# Side-chain changes in a minibinder for a bacterial Roadblock/LAMTOR2 domain protein

An exposed β-strand edge poses a twofold chemical problem: its backbone needs hydrogen-bond partners in the proper register, while the surrounding mix of nonpolar and charged side chains needs a complementary surface. A bacterial Roadblock/LAMTOR2 domain-containing protein presented such a site to a 68-residue minibinder. All structures and effects on binding reported here came from computation, not experiment.

Target sequence: MEKIQQILKNLSQELPGYVAGAIVEGEEGLTVVEERKVPDIDVQISAAYSVESLKFQERIVSSLNSSDKPKFILSISNNYLIITQPINNSNFYLHIITNREKSSLGIIIALLSRYEQILNKAISDWVL

Starting binder: MSEQTKEIIREFIDALADDDDEKEELEDFLLSDEGVQLTVTEKGTIIISIDDKIVAIYDVNKGRLRLV

Modelled complex:
């Protein structure tokens, strides 16, 4: 738990435009760990909705190609880019809110790919 | 993610908000909690949704956009 919190805090400091983030368990959509740079943003509610949306997309993707899986969902709002992705081989999801004007999608995708791997290992160690 | 997939996502994002009228229209969706979502898959499919309804599917490998 403390390692996972530290990993998310490191991501919050490395990602330009970071607003808030959460690690969410997929069974009930509950936030396990969160890190807010902007305290007024309710990342827990945003994450719960986004995880449910991603779970719905998993069914659609599987129906199009049974060997395919969602890599991430990008939600585009006026002020935010919001990314939700599964942490592979786990029942957990990474949910990130960034300021649209201060962020770069290419940097977001690259950092989240690297941090997914770090989080995957940390979660595997924690659960076992 | 492949560099091709990243480039296509940038193109979709840029196309969605190219001019001030389109930016304002997208803002109206966000005020209603209706937004544009892109689901990017491991095998290079991009599913485009508005208000949780799929409106288009793009296959990166085939270079085709299909309206739904």
């Amino acid at each position: 738990m403390e390692k996972i919190q530290q990993i998310l805090k490191n991501l919050s400091q490395e990602l330009p435009g970071y607003v808030a983030g959460a690690i969410v368990e997929g069974e009930e959509g509950l936030t396990v760990v969160e890190e807010r740079k902007v305290p007024d943003i309710d990342v827990q509610i945003s994450a719960a909705y986004s995880v449910e949306s991603l779970k719905f997309q998993e069914r659609i993707v599987s129906s199009l190609n049974s060997s395919d899986k969602p890599k991430f969902i990008l939600s585009i709002s006026n002020n935010y880019l919001i990314i939700t992705q599964p942490i592979n081989n786990s029942n957990f999801y990474l949910h990130i809110i960034t300021n649209r004007e201060k962020s770069s999608l290419g940097i977001i995708i690259a950092l989240l790919s690297r941090y997914e791997q770090i989080l995957n290992k940390a979660i595997s160690d924690w659960v076992l | 993610m492949s560099e091709q997939t990243k480039e296509i996502i940038r193109e979709f994002i840029d196309a969605l908000a190219d001019d001030d009228d389109e930016k304002e229209e997208l803002e109206d969706f966000l005020l209603s909690d209706e937004g544009v979502q892109l689901t990017v898959t491991e095998k290079g499919t991009i599913i485009i949704s508005i208000d949780d309804k799929i409106v288009a599917i793009y296959d990166v490998n085939k270079g085709r956009l299909r309206l739904v």

In the starting model, the binder's first strand paired with the target's edge, V36 bonding to target I76, L38 to target L74, and V40 to target K71 and F72. Binder I54 and I57 rested on a target helix at I60 and L64. Each variant was built on and compared with the baseline, the best design up to that point.

## The sheet and adjoining loops

When introduced into this binder, K6T/K43N/I57K impaired predicted binding. In the loop, N43 kept its backbone hydrogen bond to target D68 but lost packing against S67, while T6 in the first helix only grazed target R100. On the third strand, K57 largely gave up contact with target L64. A charged residue may have suited that nonpolar spot poorly, although the change was not tested alone.

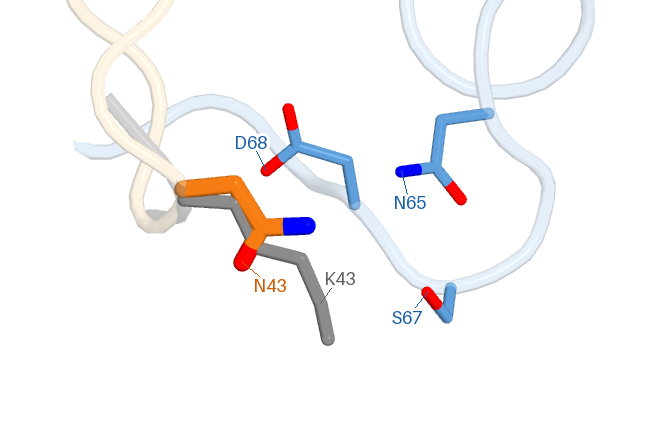
Binder change K43N near target N65, S67 and D68, with the old side chain gray, the new one orange and target residues blue. Throughout, dashed lines are the polar contacts of just the one model drawn; the text goes by what most predictions agree on, which may be fewer bonds.

Against the target, the I47L variant was predicted to perform on par with the baseline. Either isomer on the second strand lay at the fringe of target Q57, I60, V61 and L64. The pose shifted, bringing binder Q4 against target E101 and binder T5 against target R100, without net benefit.

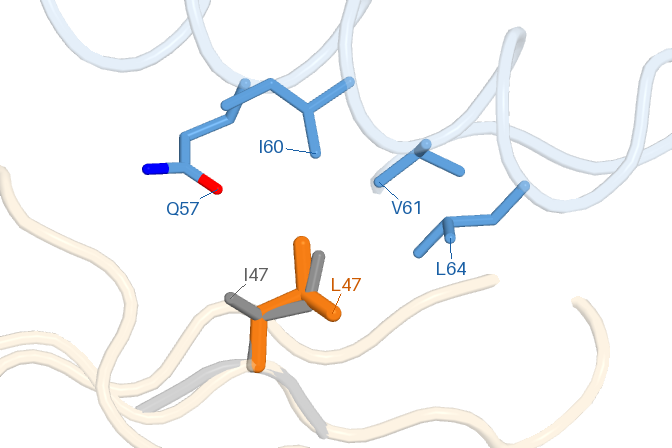
Binder change I47L beside target Q57, I60, V61 and L64.

The computed affinity of K6Q/E27D/L38P was far lower than the baseline's, and the binder could not be placed reliably. Of the replaced residues, only L38 had made steady contact, packing against and hydrogen-bonding to target L74. Proline lacks an amide hydrogen and distorts strands, making it the likeliest cause.

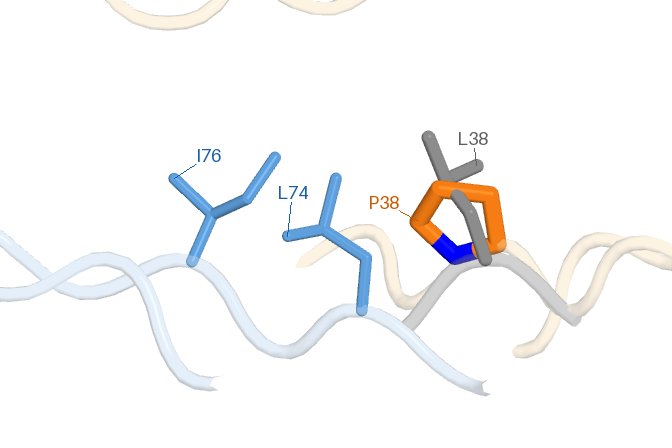
Binder change L38P with target L74 and I76.

Introducing A17M/E27V/L38N weakened modelled binding and also left the pose uncertain. Binder loop residues A17 and E27 had lacked steady target partners. Asparagine retains the backbone amide but is polar and a poor strand former, so it may have been an inadequate substitute beside target L74.

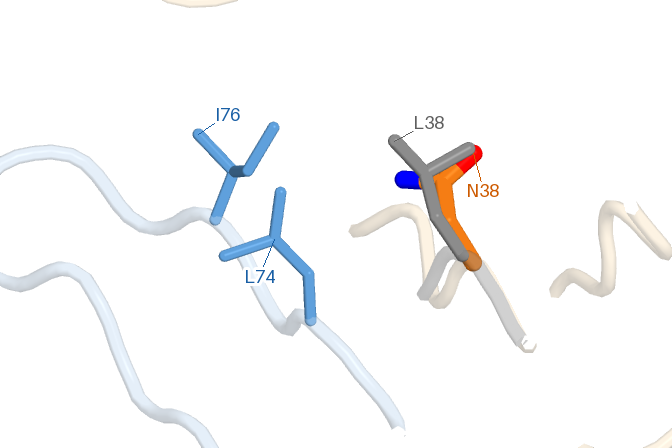
Binder change L38N with target L74 and I76.

The L30I variant performed about as well as the baseline in the prediction. The loop leucine had brushed target I76, S77 and N78, whereas isoleucine made no lasting contact. Binder E34 gained a hydrogen bond and packing with target N78, but the starting design remained the baseline.

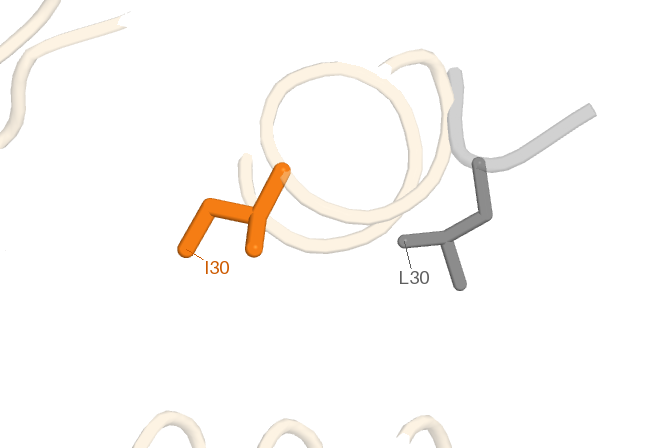
Binder change L30I, with the old binder laid onto the new pose and no target residue near enough to draw.

Predicted affinity was higher for L30T, which became the baseline. Threonine also gave up the leucine's faint contacts, and binder L38 stopped packing against target L74, so the contacts did not explain the gain. Since isoleucine had not helped, a small polar residue may simply have suited this loop better.

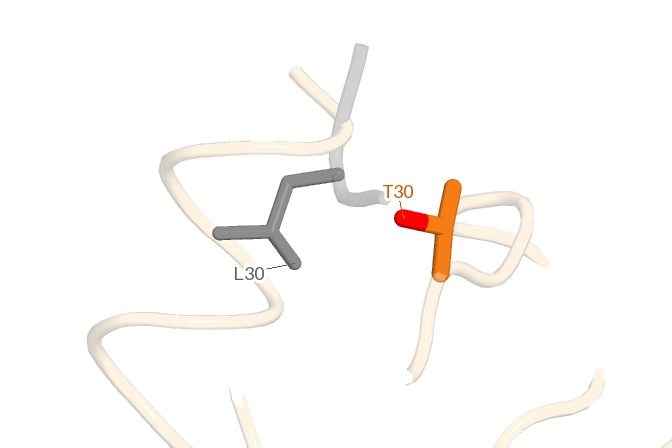
Binder change L30T, with the old binder laid onto the new pose and no target residue within drawing range.

## The first helix and the paired strand

F12L improved predicted binding and was carried forward. In the binder's first helix, phenylalanine had packed against target F72, L105 and I109, of which leucine retained only F72. Binder L38, however, regained its packing with target L74, suggesting that the smaller side chain let the strand settle more closely.

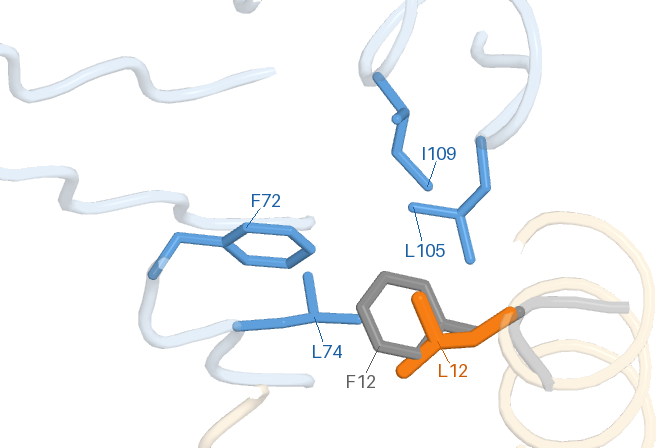
Binder change F12L among target F72, L74, L105 and I109.

The Q37V variant matched the baseline in modelled performance and was not kept. Glutamine had hydrogen-bonded to target S53 and packed against I73, whereas valine only skimmed target I73, L74 and S75. Valine's preference for strands, or new packing between binder L38 and target I76, may have offset the loss.

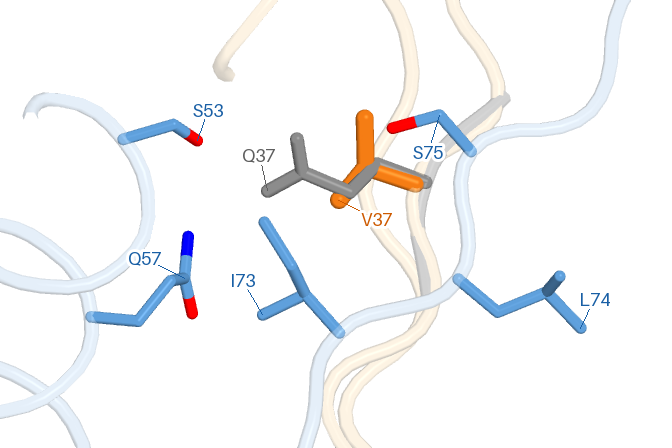
Binder change Q37V with target S53, Q57, I73, L74 and S75.

Expected affinity fell far below the baseline's with L16W/L38W/I57Y. Helix position 16 exchanged a slight contact with target I109 for packing against K71 and F72. Binder W38 kept its backbone bond to target L74 but lost the packing, Y57 lost target L64, and binder V36 no longer packed against target I76. The large aromatic rings together probably fitted poorly where aliphatic side chains had sat.

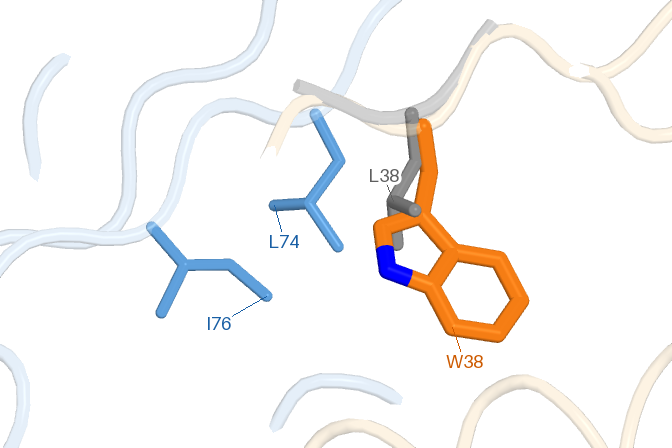
Binder change L38W with target L74 and I76.

## The flanking loops and the amino terminus

K43R had no appreciable effect on predicted binding and was set aside. Arginine reproduced lysine's packing against target S67 and D68 and preserved the charge. The hydrogen bond to target D68 came from the binder's backbone and likewise persisted.

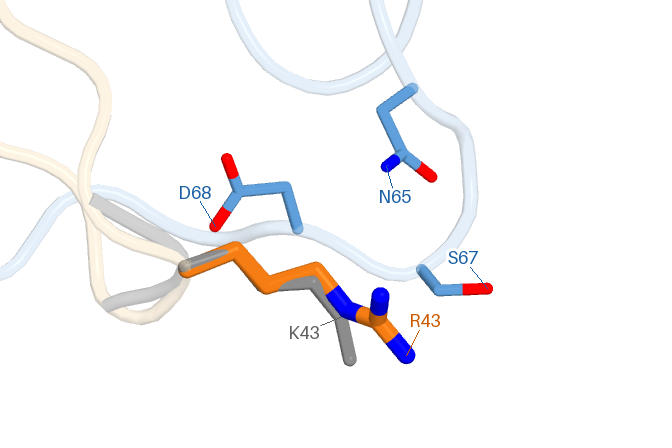
Binder change K43R near target N65, S67 and D68.

The S2R/E3K/S49T variant outperformed the baseline in the model and replaced it. Binder S2 had scarcely reached target R100, but R2 hydrogen-bonded to target N78 and formed a salt bridge with E101, packing against both despite the nearby positive charge of target R100. Binder position 3, previously without steady contact, now hydrogen-bonded to target R100 and S103, and binder D33 gained a salt bridge with target R100. Position 49 on the second strand stayed out of contact, so the terminal pair probably drove the gain, though neither change was isolated.

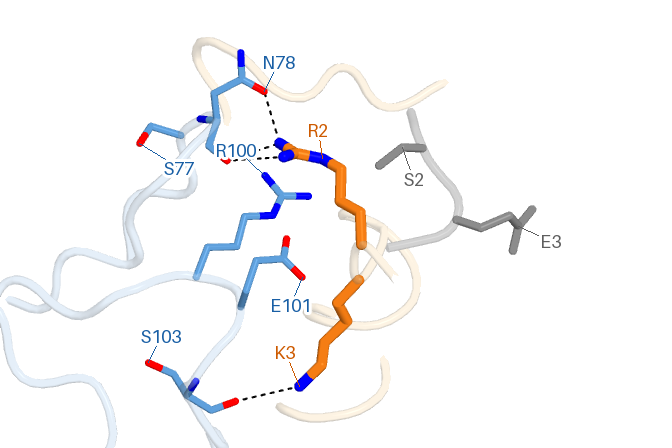
Binder changes S2R/E3K near target S77, N78, R100, E101 and S103, with the old binder laid onto the new pose.

Computed affinity rose with M1H/T5V/A15V, which became the baseline. Binder H1, like methionine, only grazed target E101. In the helix, V5 kept threonine's packing against target I76 without its hydrogen bond to R100, and V15 packed against target G106 and I109, which alanine had hardly reached. The added nonpolar surface may have outweighed the lost packing of binder I8 with target L81 and binder L12 with target F72.

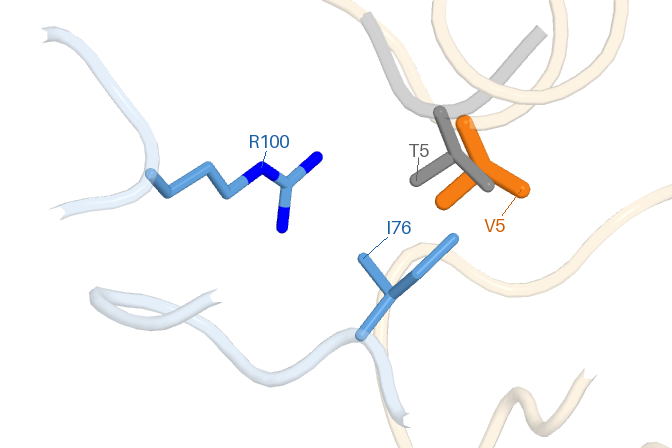
Binder change T5V beside target I76 and R100.

Adding Q4T/S32E/I54L left predicted binding about the same, and the baseline stood. Binder position 4 remained marginal to target R100, and position 32 still had no steady partner. Binder L54 lost isoleucine's packing against target I60, but binder I47 took up that contact, perhaps in compensation, amid some repacking along the first strand.

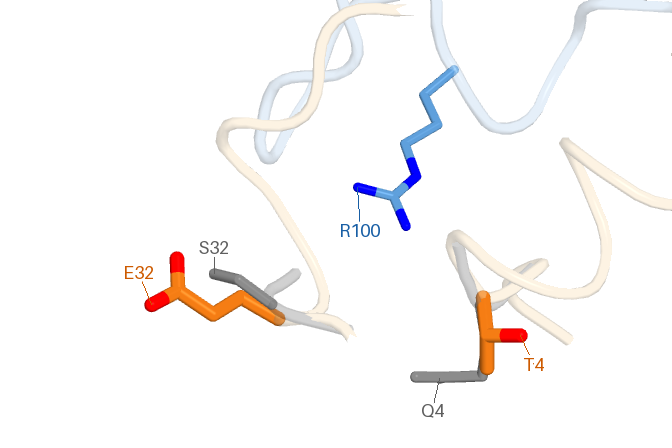
Binder changes Q4T/S32E with target R100.

## The helix and sheet around the target's edge

The E11R/V40Y/I47L variant was predicted to perform far worse than the baseline. Binder E11 had packed against target L105 and hydrogen-bonded to its backbone at the start of a helix, where a carboxylate is generally favorable; arginine did neither. Binder Y40 kept the strand pairing and added packing with target K71, while L47 still met target L64. Binder R2 also lost target N78. Because I47L had been neutral earlier, the charge reversal or the bulky tyrosine seemed the likelier cause.

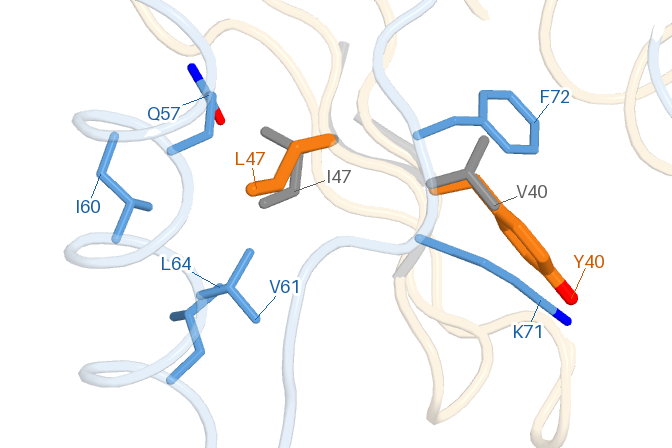
Binder changes V40Y/I47L with target Q57, I60, V61, L64, K71 and F72.

The modelled affinity of Q4M/I8G/L38I was far lower than the baseline's. Binder M4 gained contacts with target R100, and I38 preserved both bonding and packing with target L74. Binder G8, however, largely lost isoleucine's packing against target I76 and R100, and binder R2 again released target N78. Glycine plausibly left a cavity and loosened the helix.

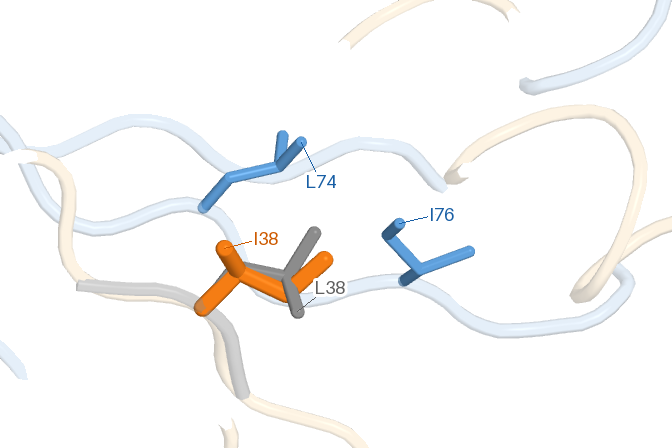
Binder change L38I with target L74 and I76.

R2Q/I8Q/V40I severely impaired predicted binding. Binder Q2 lost arginine's contacts with target N78 and E101, and the polar Q8 packed against target L81 instead of I76 and R100. The salt bridge from binder D33 to target R100 also disappeared. Binder I40 retained valine's contacts, which pointed to the glutamines without separating their effects.

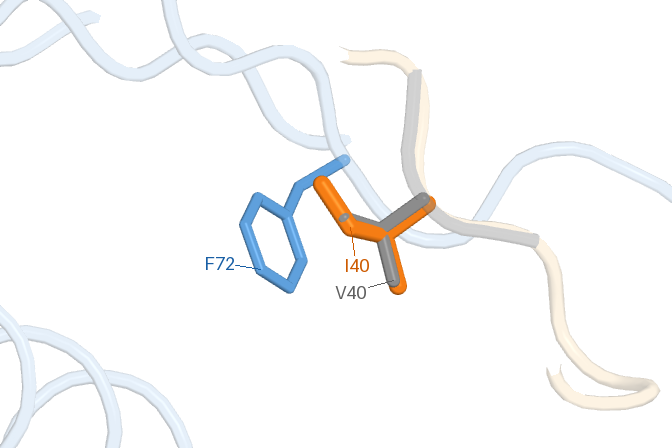
Binder change V40I beside target F72.

## The whole interface

The best design carried M1H/S2R/E3K/T5V/F12L/A15V/L30T/S49T. Its interface was modelled with confidence, and its predicted binding was far better than that of the starting binder.

Final binder: HRKQVKEIIRELIDVLADDDDEKEELEDFTLSDEGVQLTVTEKGTIIITIDDKIVAIYDVNKGRLRLV

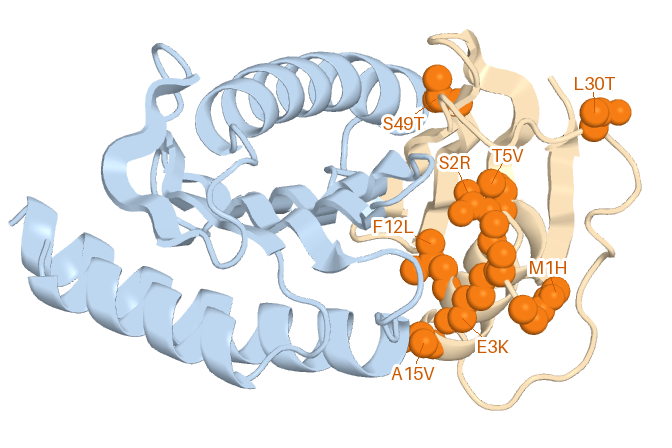
The final complex, with the target pale blue, the binder pale orange and side chains that differ from the start as orange spheres.

The predictions favored a binder strand at positions 36 to 40 paired with target K71 to I76, with aliphatic side chains at 36, 38 and 40 and an adjoining loop bonded to target D68. On the binder's helix, they favored moderately sized nonpolar residues at 5, 8, 12 and 15, and glutamate at 11 facing the backbone of target L105. Binder isoleucines at 47, 54 and 57 covered target I60 and L64, while basic residues at 2 and 3 and aspartate at 33 engaged the target's polar loops. Threonine was preferred at binder position 30 despite making no steady contact, and positions 37, 43 and 47 tolerated the single changes tried.

The predictions disfavored variants with proline, asparagine or tryptophan at binder position 38, glycine or glutamine at 8, lysine or tyrosine at 57, or arginine at 11 with tyrosine at 40. Each of these came with other changes, so they marked risks to avoid rather than individually established causes.